Client: The target is the ATLF-like domain-containing protein from Paenibacillus larvae: MVHRTETLLEQFISHIPRNILVGSVEKMNQDAAFIFTDNSLVFYDGNPDDLGFYNPAKKNLIIQINHEGHILKKDEVINTLFHEFGHTVDDLLFDNISLEKEFNEIYEEEKDNITIEEYIKEDSVEFFGGVFGYLYSPNLQQREQIQREAPKTCEFIKNLVENYPSL

The starting design is an 81-residue minibinder: MARRLKSIEEVLERLEELLDEEDMEVLERAVDEDPELQALFAIKVNFLKYADGNGDISDEELVEIARRFAEIAREKGFEAR

The predicted pose of the binder on its target:
């Protein structure tokens, strides 16, 4: 468990832009920002069928490492971590920009081009979180695929990140 | 205005009795002078704090994290005095 989670942490830190990482940590829950758990998400007020979630009330994210008695594959945990961190960024750094008109117009334009994951098409919030997660994924094929499938969404997110004040 | 994160203050207090003086000086300087290093350390401690589901890490694990972080900080030019 410790070795697996160290590798996950290194991939997360090395792929998230530094200004975003610093900004998020400053705004997240100072007692329990990142929770990796064997427990059902019900223990954290989440949906037991999910593999993780961002809690806007507590400003933390909770990621399962085991689900329904099974150890999750590293790729599954990484994908969930990056996706839920996308929701963290949307909420804490960009004031839920995924709900704004400009983003929603891009979402409606590009959602039907997505083949990498069906779930991220569900609404604009999931689209922001999902596209963010793939855009900064440690997996090169995922990064390349999402930029081919949702180029305007990726450009929108890149512009947000690049313009987020480092100071 | 170099303000420590609350999560870091508690960890640094615990480390004062555990970490050797030279590593402790490097760690504190890095945390106080470099917001990126503070954030990276906070994430690393918080990640391992909850990795086994009980919300705490052993003294041995914490010391190991801090030593490795001090090495990273030295590579960026932070030194003990």

How does it sit?

Consultant: All structures and binding outcomes here come from computation, not measurement. The binder's third helix lays Ala39, Leu40, Ile43 and Phe47 along a hydrophobic target surface that includes Leu9, Ile13, Val25 and Phe36. In the first helix, binder Lys6 forms a salt bridge with target Asp31.

Client: What about p.Phe47Ile + p.Tyr50Trp? Phe47 rests against target Thr5, Leu8, Leu9 and Phe36, and loop residue Tyr50 against target Ala32 and Ile35.

Consultant: This candidate ranks far lower than the start and has no reliable placement. Isoleucine may underfill the ring's space, or tryptophan may be too bulky.

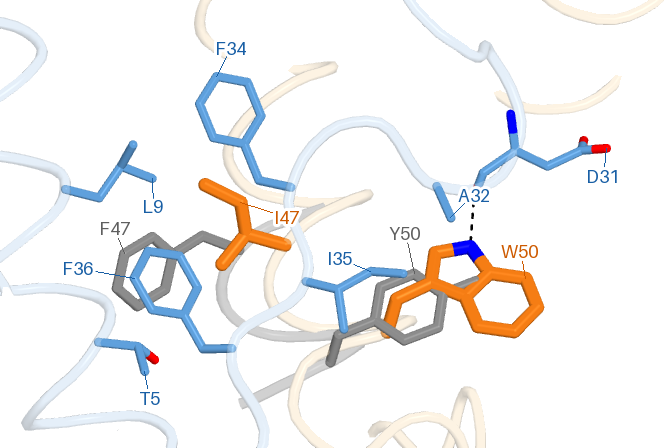
p.Phe47Ile + p.Tyr50Trp near target Leu9 and Ile35, with old side chains gray, new ones orange and target residues blue. The close-ups each come from a single predicted structure, whose polar contacts are dashed; some don't hold up in repeat predictions, and the text doesn't count them.

Client: And p.Ala39Leu + p.Phe47Met? That replaces the same ring, plus the alanine touching target Val22 and Val25.

Consultant: It is a much poorer predicted binder, with no convincing pose. Crowding at 39 and loss of the ring are both plausible causes.

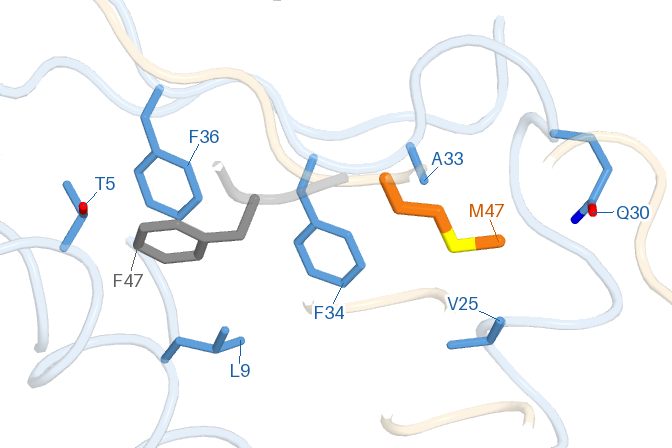
p.Phe47Met overlaid on the earlier pose, near target Leu9 and Phe36.

Client: In p.Ala51Lys + p.Glu71Arg, the loop alanine touches target Thr5, while Glu71 in helix four has no stable contact. What happens?

Consultant: The ranking is essentially unchanged, so neither mutation is kept. Lys51 reaches target Val2 while binder Lys44 leaves target Leu9, perhaps an even trade.

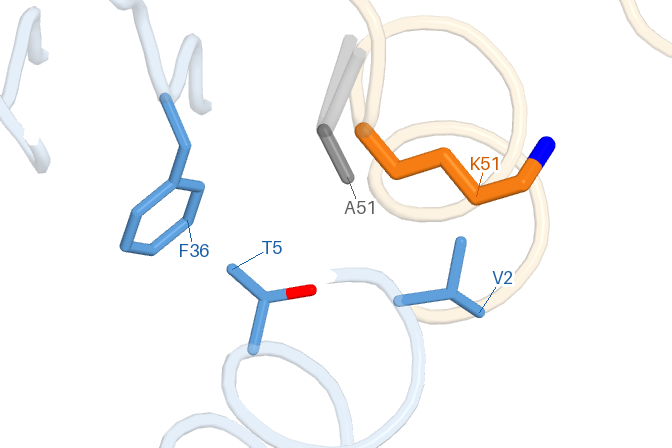
p.Ala51Lys near target Val2 and Thr5.

Client: What of p.Met24Leu + p.Ala51Gln, changing that alanine and a second-helix methionine with no lasting target contact?

Consultant: The pair is computed to be favorable, and this becomes the parent sequence for further mutations. Gln51 touches target Met1 and hydrogen-bonds to target Thr5. That may explain the gain, as Leu24 stays off the interface, but their effects aren't separated.

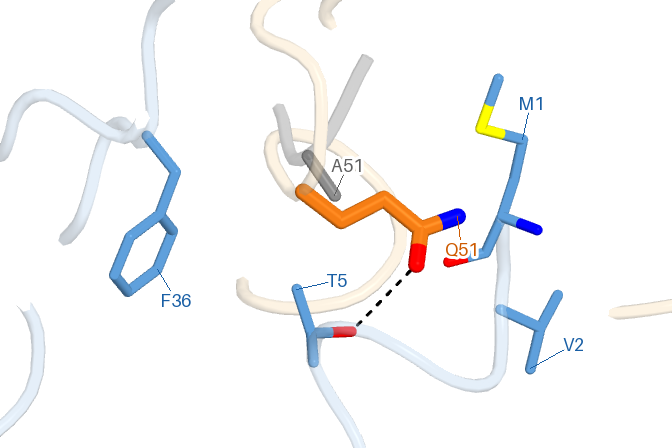
p.Ala51Gln near target Met1 and Thr5.

Client: How about p.Leu40Tyr + p.Gln51Glu? Leu40 meets target Ile13, and Gln51 has that hydrogen bond.

Consultant: They are predicted to weaken binding greatly, leaving the pose uncertain. Tyrosine may not fit, and glutamate lacks glutamine's side-chain hydrogen-bond donor.

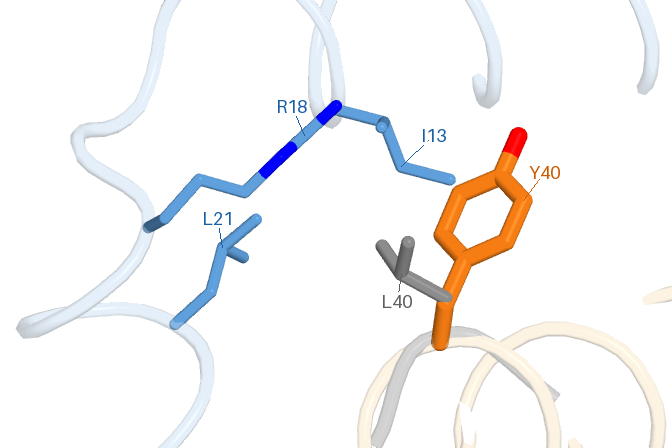
p.Leu40Tyr overlaid on the earlier pose, near target Ile13 and Leu21.

Client: And p.Leu48Asn + p.Tyr50Val? Leu48 in helix three grazes target Val2; Tyr50 touches target Ala32 and Ile35 and shares a backbone hydrogen bond with target Phe36.

Consultant: This ranks far below the parent sequence, with no dependable pose. Losing hydrophobic bulk could unsettle the helix end and adjoining loop.

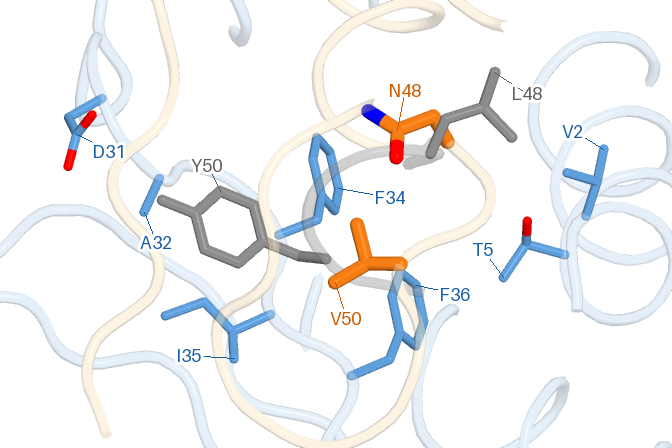
p.Leu48Asn + p.Tyr50Val overlaid on the earlier pose, near target Val2 and Ile35.

Client: What about p.Phe47Leu + p.Gln51Arg? The ring's neighbors now include target Phe34, and Gln51 holds target Thr5.

Consultant: It is computed to be strongly unfavorable, and no clear binding mode emerges. Leucine may be an inadequate substitute for a flat ring, though arginine could also be responsible.

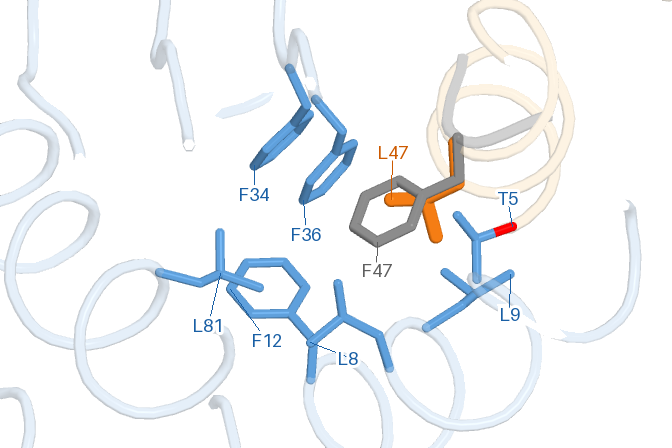
p.Phe47Leu overlaid on the earlier pose, near target Leu9, Phe34 and Phe36.

Client: Consider p.Glu36Leu + p.Arg68Glu. Glu36 in helix three forms a salt bridge with target Arg18, as Arg68 in helix four does with target Glu6.

Consultant: This is a better predicted binder, and both mutations carry forward. Leu36 lies against target Arg18, Val22 and Leu167, while Glu68 has no stable partner. The added nonpolar contact may outweigh losing both bridges and another between binder Lys49 and target Asp31.

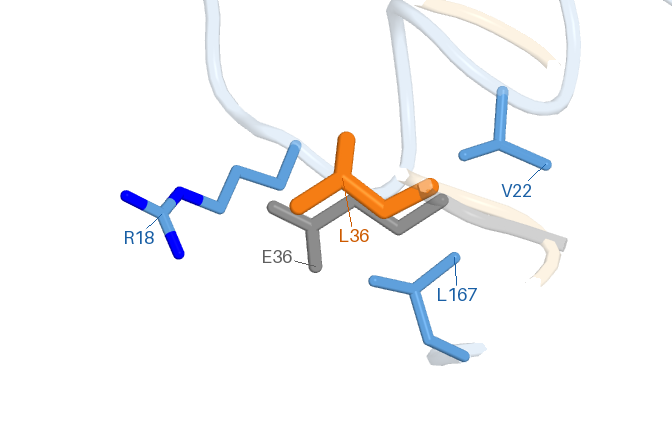
p.Glu36Leu near target Arg18, Val22 and Leu167.

Client: What about p.Glu10Arg + p.Asn46Asp? Glu10 in helix one sits near the like-charged target Asp31, and Asn46 in helix three only skims target residues 31 to 34.

Consultant: The pair is predicted to strengthen binding greatly and gives the new parent sequence. Arg10 forms a salt bridge with target Asp31 and hydrogen-bonds to the target's Gln30 backbone. Asp46 hydrogen-bonds to the target backbone at Ala33 and Phe34. Plausibly, attraction replaces repulsion while the carboxylate suits backbone NH groups.

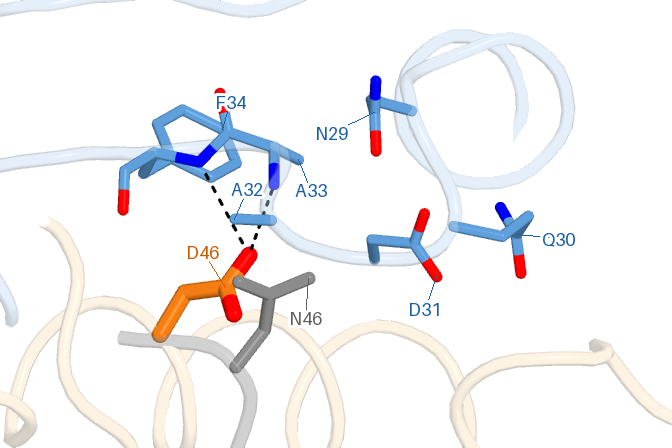
p.Asn46Asp near target Ala33 and Phe34.

Client: And p.Asp46Asn + p.Phe47Ala? Beside Asp46's backbone grip, Phe47 now nestles among target Leu8, Leu9, Phe12, Phe34, Phe36 and Leu81.

Consultant: The candidate ranks much lower. Ala47 reaches only target Leu9, and Asn46 loses the hydrogen bonds. An emptied pocket and a looser polar anchor probably both contribute.

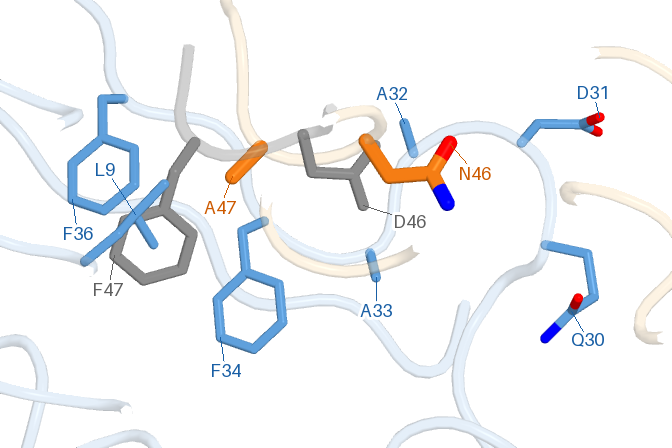
p.Asp46Asn + p.Phe47Ala near target Leu9 and Phe34.

Client: How does p.Ser7Asn + p.Asp46Thr fare? Ser7 in helix one hydrogen-bonds to target Gln30, and Asp46 to the target backbone.

Consultant: It is a far poorer predicted binder. The pose moves, Asn7 touches target Gln30 without hydrogen bonds, and Thr46 merely brushes target Ala33 and Phe34. Both sites may need precise polar geometry.

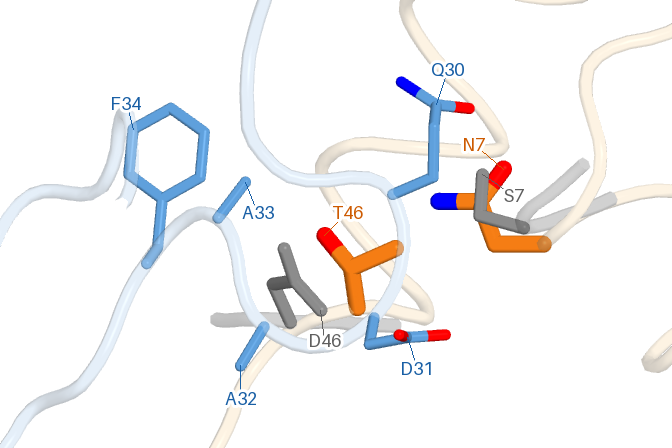
p.Ser7Asn + p.Asp46Thr near target Gln30, Ala33 and Phe34.

Client: What of p.Lys44Tyr + p.Phe47Tyr? Both original residues contact target Leu9 from helix three.

Consultant: That is computed to be unfavorable. The binder shifts, and Tyr44 spreads over target Met1, Leu9 and Ile13. Tyr47 hydrogen-bonds to target Thr5 but loses pocket residues such as Phe12 and Leu81, suggesting that a hydroxyl is hard to bury there.

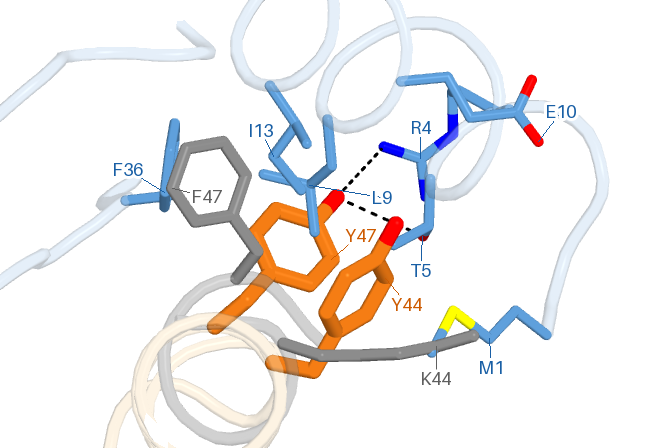
p.Lys44Tyr + p.Phe47Tyr near target Thr5, Leu9 and Ile13.

Client: And p.Leu5Gln + p.Lys44Glu? Leu5 in the opening loop leans on target Glu26, and Lys44 on target Leu9.

Consultant: These are predicted to weaken binding sharply. Gln5 hydrogen-bonds to the target's Val25 backbone, but binder Arg10 loses its bond to target Gln30. Glu44 still touches target Leu9, though its charge may suit that acidic target helix poorly.

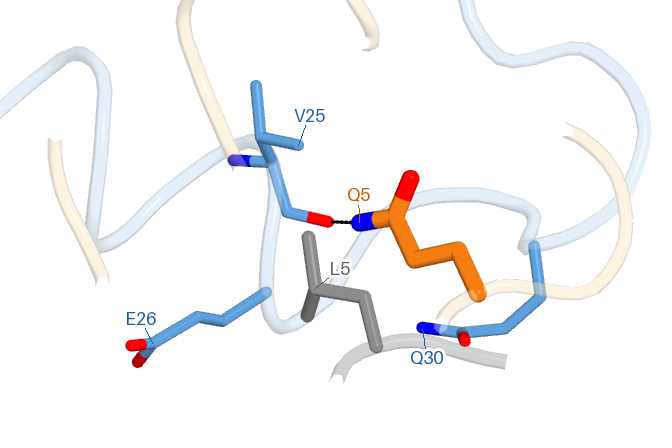
p.Leu5Gln near target Val25, Glu26 and Gln30.

Client: What about p.Leu5Gln + p.Asp52Asn, changing the same leucine and a loop aspartate that grazes target Asn39?

Consultant: It ranks lower. Gln5 trades target Glu26 for Gln30, and Asn52 has no lasting contact. The shared glutamine may cost something, and the previous, larger drop hints at an added penalty from Glu44.

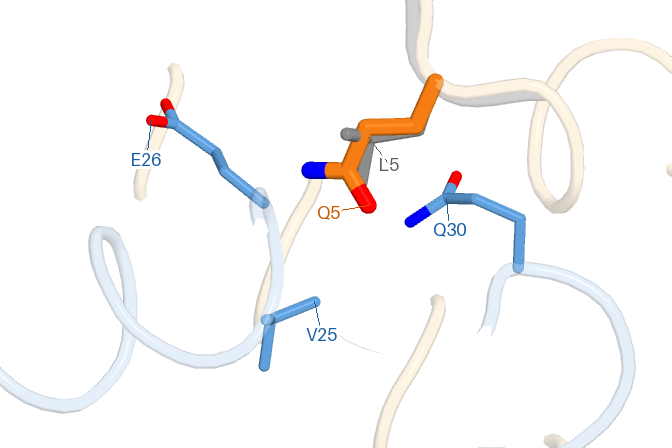
p.Leu5Gln beside target Glu26 and Gln30.

Client: How about p.Arg10Met + p.Leu40Ala? Arg10 engages target Gln30 and Asp31, and Leu40 target Ile13.

Consultant: This is a poorer predicted binder. Met10 loses both partners, while Ala40 still touches target Ile13. The pose changes, drawing binder Phe47 away from target Leu8 and Phe12. Either the missing charge or the smaller side chain could cause that.

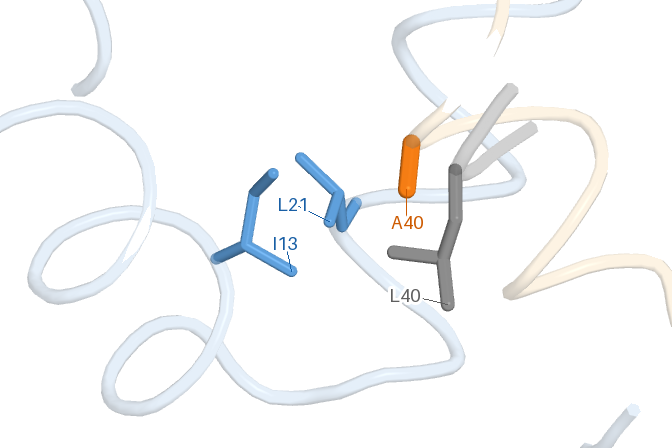
p.Leu40Ala near target Ile13 and Leu21.

Client: And p.Leu48Phe + p.Tyr50Phe? Leu48 now touches target Glu6; Tyr50 meets target Ile65 and hydrogen-bonds to target Asp38.

Consultant: The pair is computed to be about neutral and isn't retained. Phe48 contacts target Thr5 and Glu6, and Phe50 target Ile35 and Phe36. New packing may offset the lost hydroxyl.

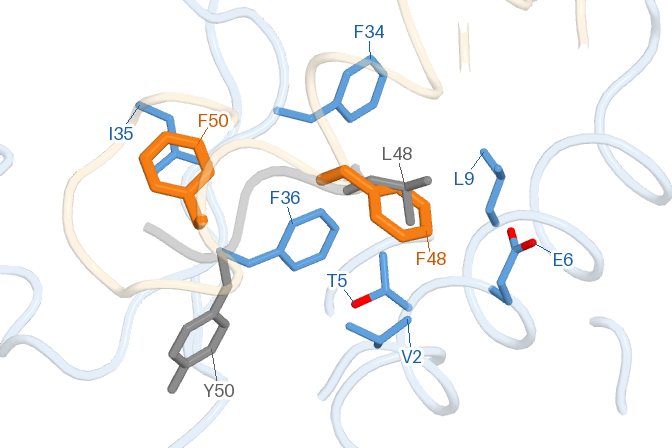
p.Leu48Phe + p.Tyr50Phe near target Glu6, Ile35 and Phe36.

Client: What happens with p.Ile43Trp + p.Gln51Arg? Ile43 sits against target Leu21 and Val25, while Gln51 now only skims target residues 36 to 38.

Consultant: It ranks far lower. Trp43 adds target Phe12, Ser24 and Phe34, but the binder moves and its Phe47 loses target Phe12. Arg51 just brushes target Val2 and Thr5. The indole may displace its neighbors, although Arg51 also appeared in an earlier steep drop.

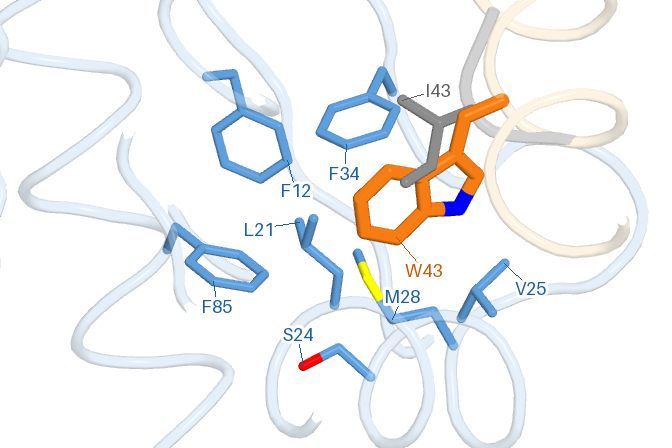
p.Ile43Trp near target Phe12, Leu21 and Val25.

Client: And p.Leu5Ile + p.Glu61Asn? Leu5 touches target Glu26, and Glu61 in helix four hydrogen-bonds to target His3.

Consultant: It ranks about level with the parent sequence, which stays. Ile5 turns to target Gln30 and Asn61 loses its partner, so that hydrogen bond seems dispensable.

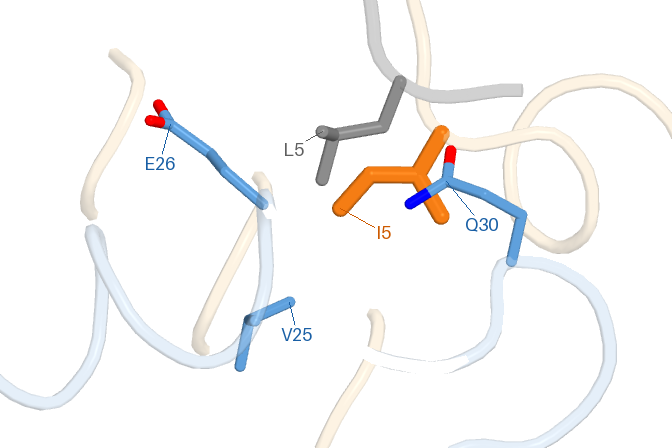
p.Leu5Ile near target Glu26 and Gln30.

Client: Which design is best overall?

Consultant: The one carrying p.Glu10Arg + p.Met24Leu + p.Glu36Leu + p.Asn46Asp + p.Ala51Gln + p.Arg68Glu. It is a far better predicted binder than the start, with a confidently modelled interface: MARRLKSIERVLERLEELLDEEDLEVLERAVDEDPLLQALFAIKVDFLKYQDGNGDISDEELVEIAREFAEIAREKGFEAR

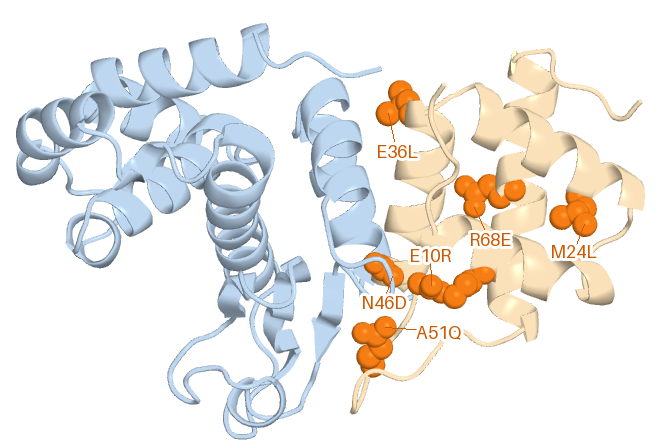
The final complex, with the target pale blue, the binder pale orange and side chains that differ from the start as orange spheres.

Client: So what does this target want from a binder?

Consultant: Mutations came in pairs, so single-position lessons are inferences. The predictions favor a closely fitted third helix: Phe47 in the target's hydrophobic pocket, small Ala39, and medium aliphatic side chains at 36, 40 and 43. They also favor polar anchors, with Asp46 on the target backbone at Ala33 and Phe34, Arg10 opposite target Asp31, and Ser7 on target Gln30. A hydrophobic residue at binder position 5 and phenylalanine or tyrosine at 50 appear suitable.

They argue against replacing Phe47, since every candidate that did so ranks lower. Enlarging binder positions 39, 40 or 43, putting an acid at 44 or arginine at 51, and giving up the polar anchors also look best avoided.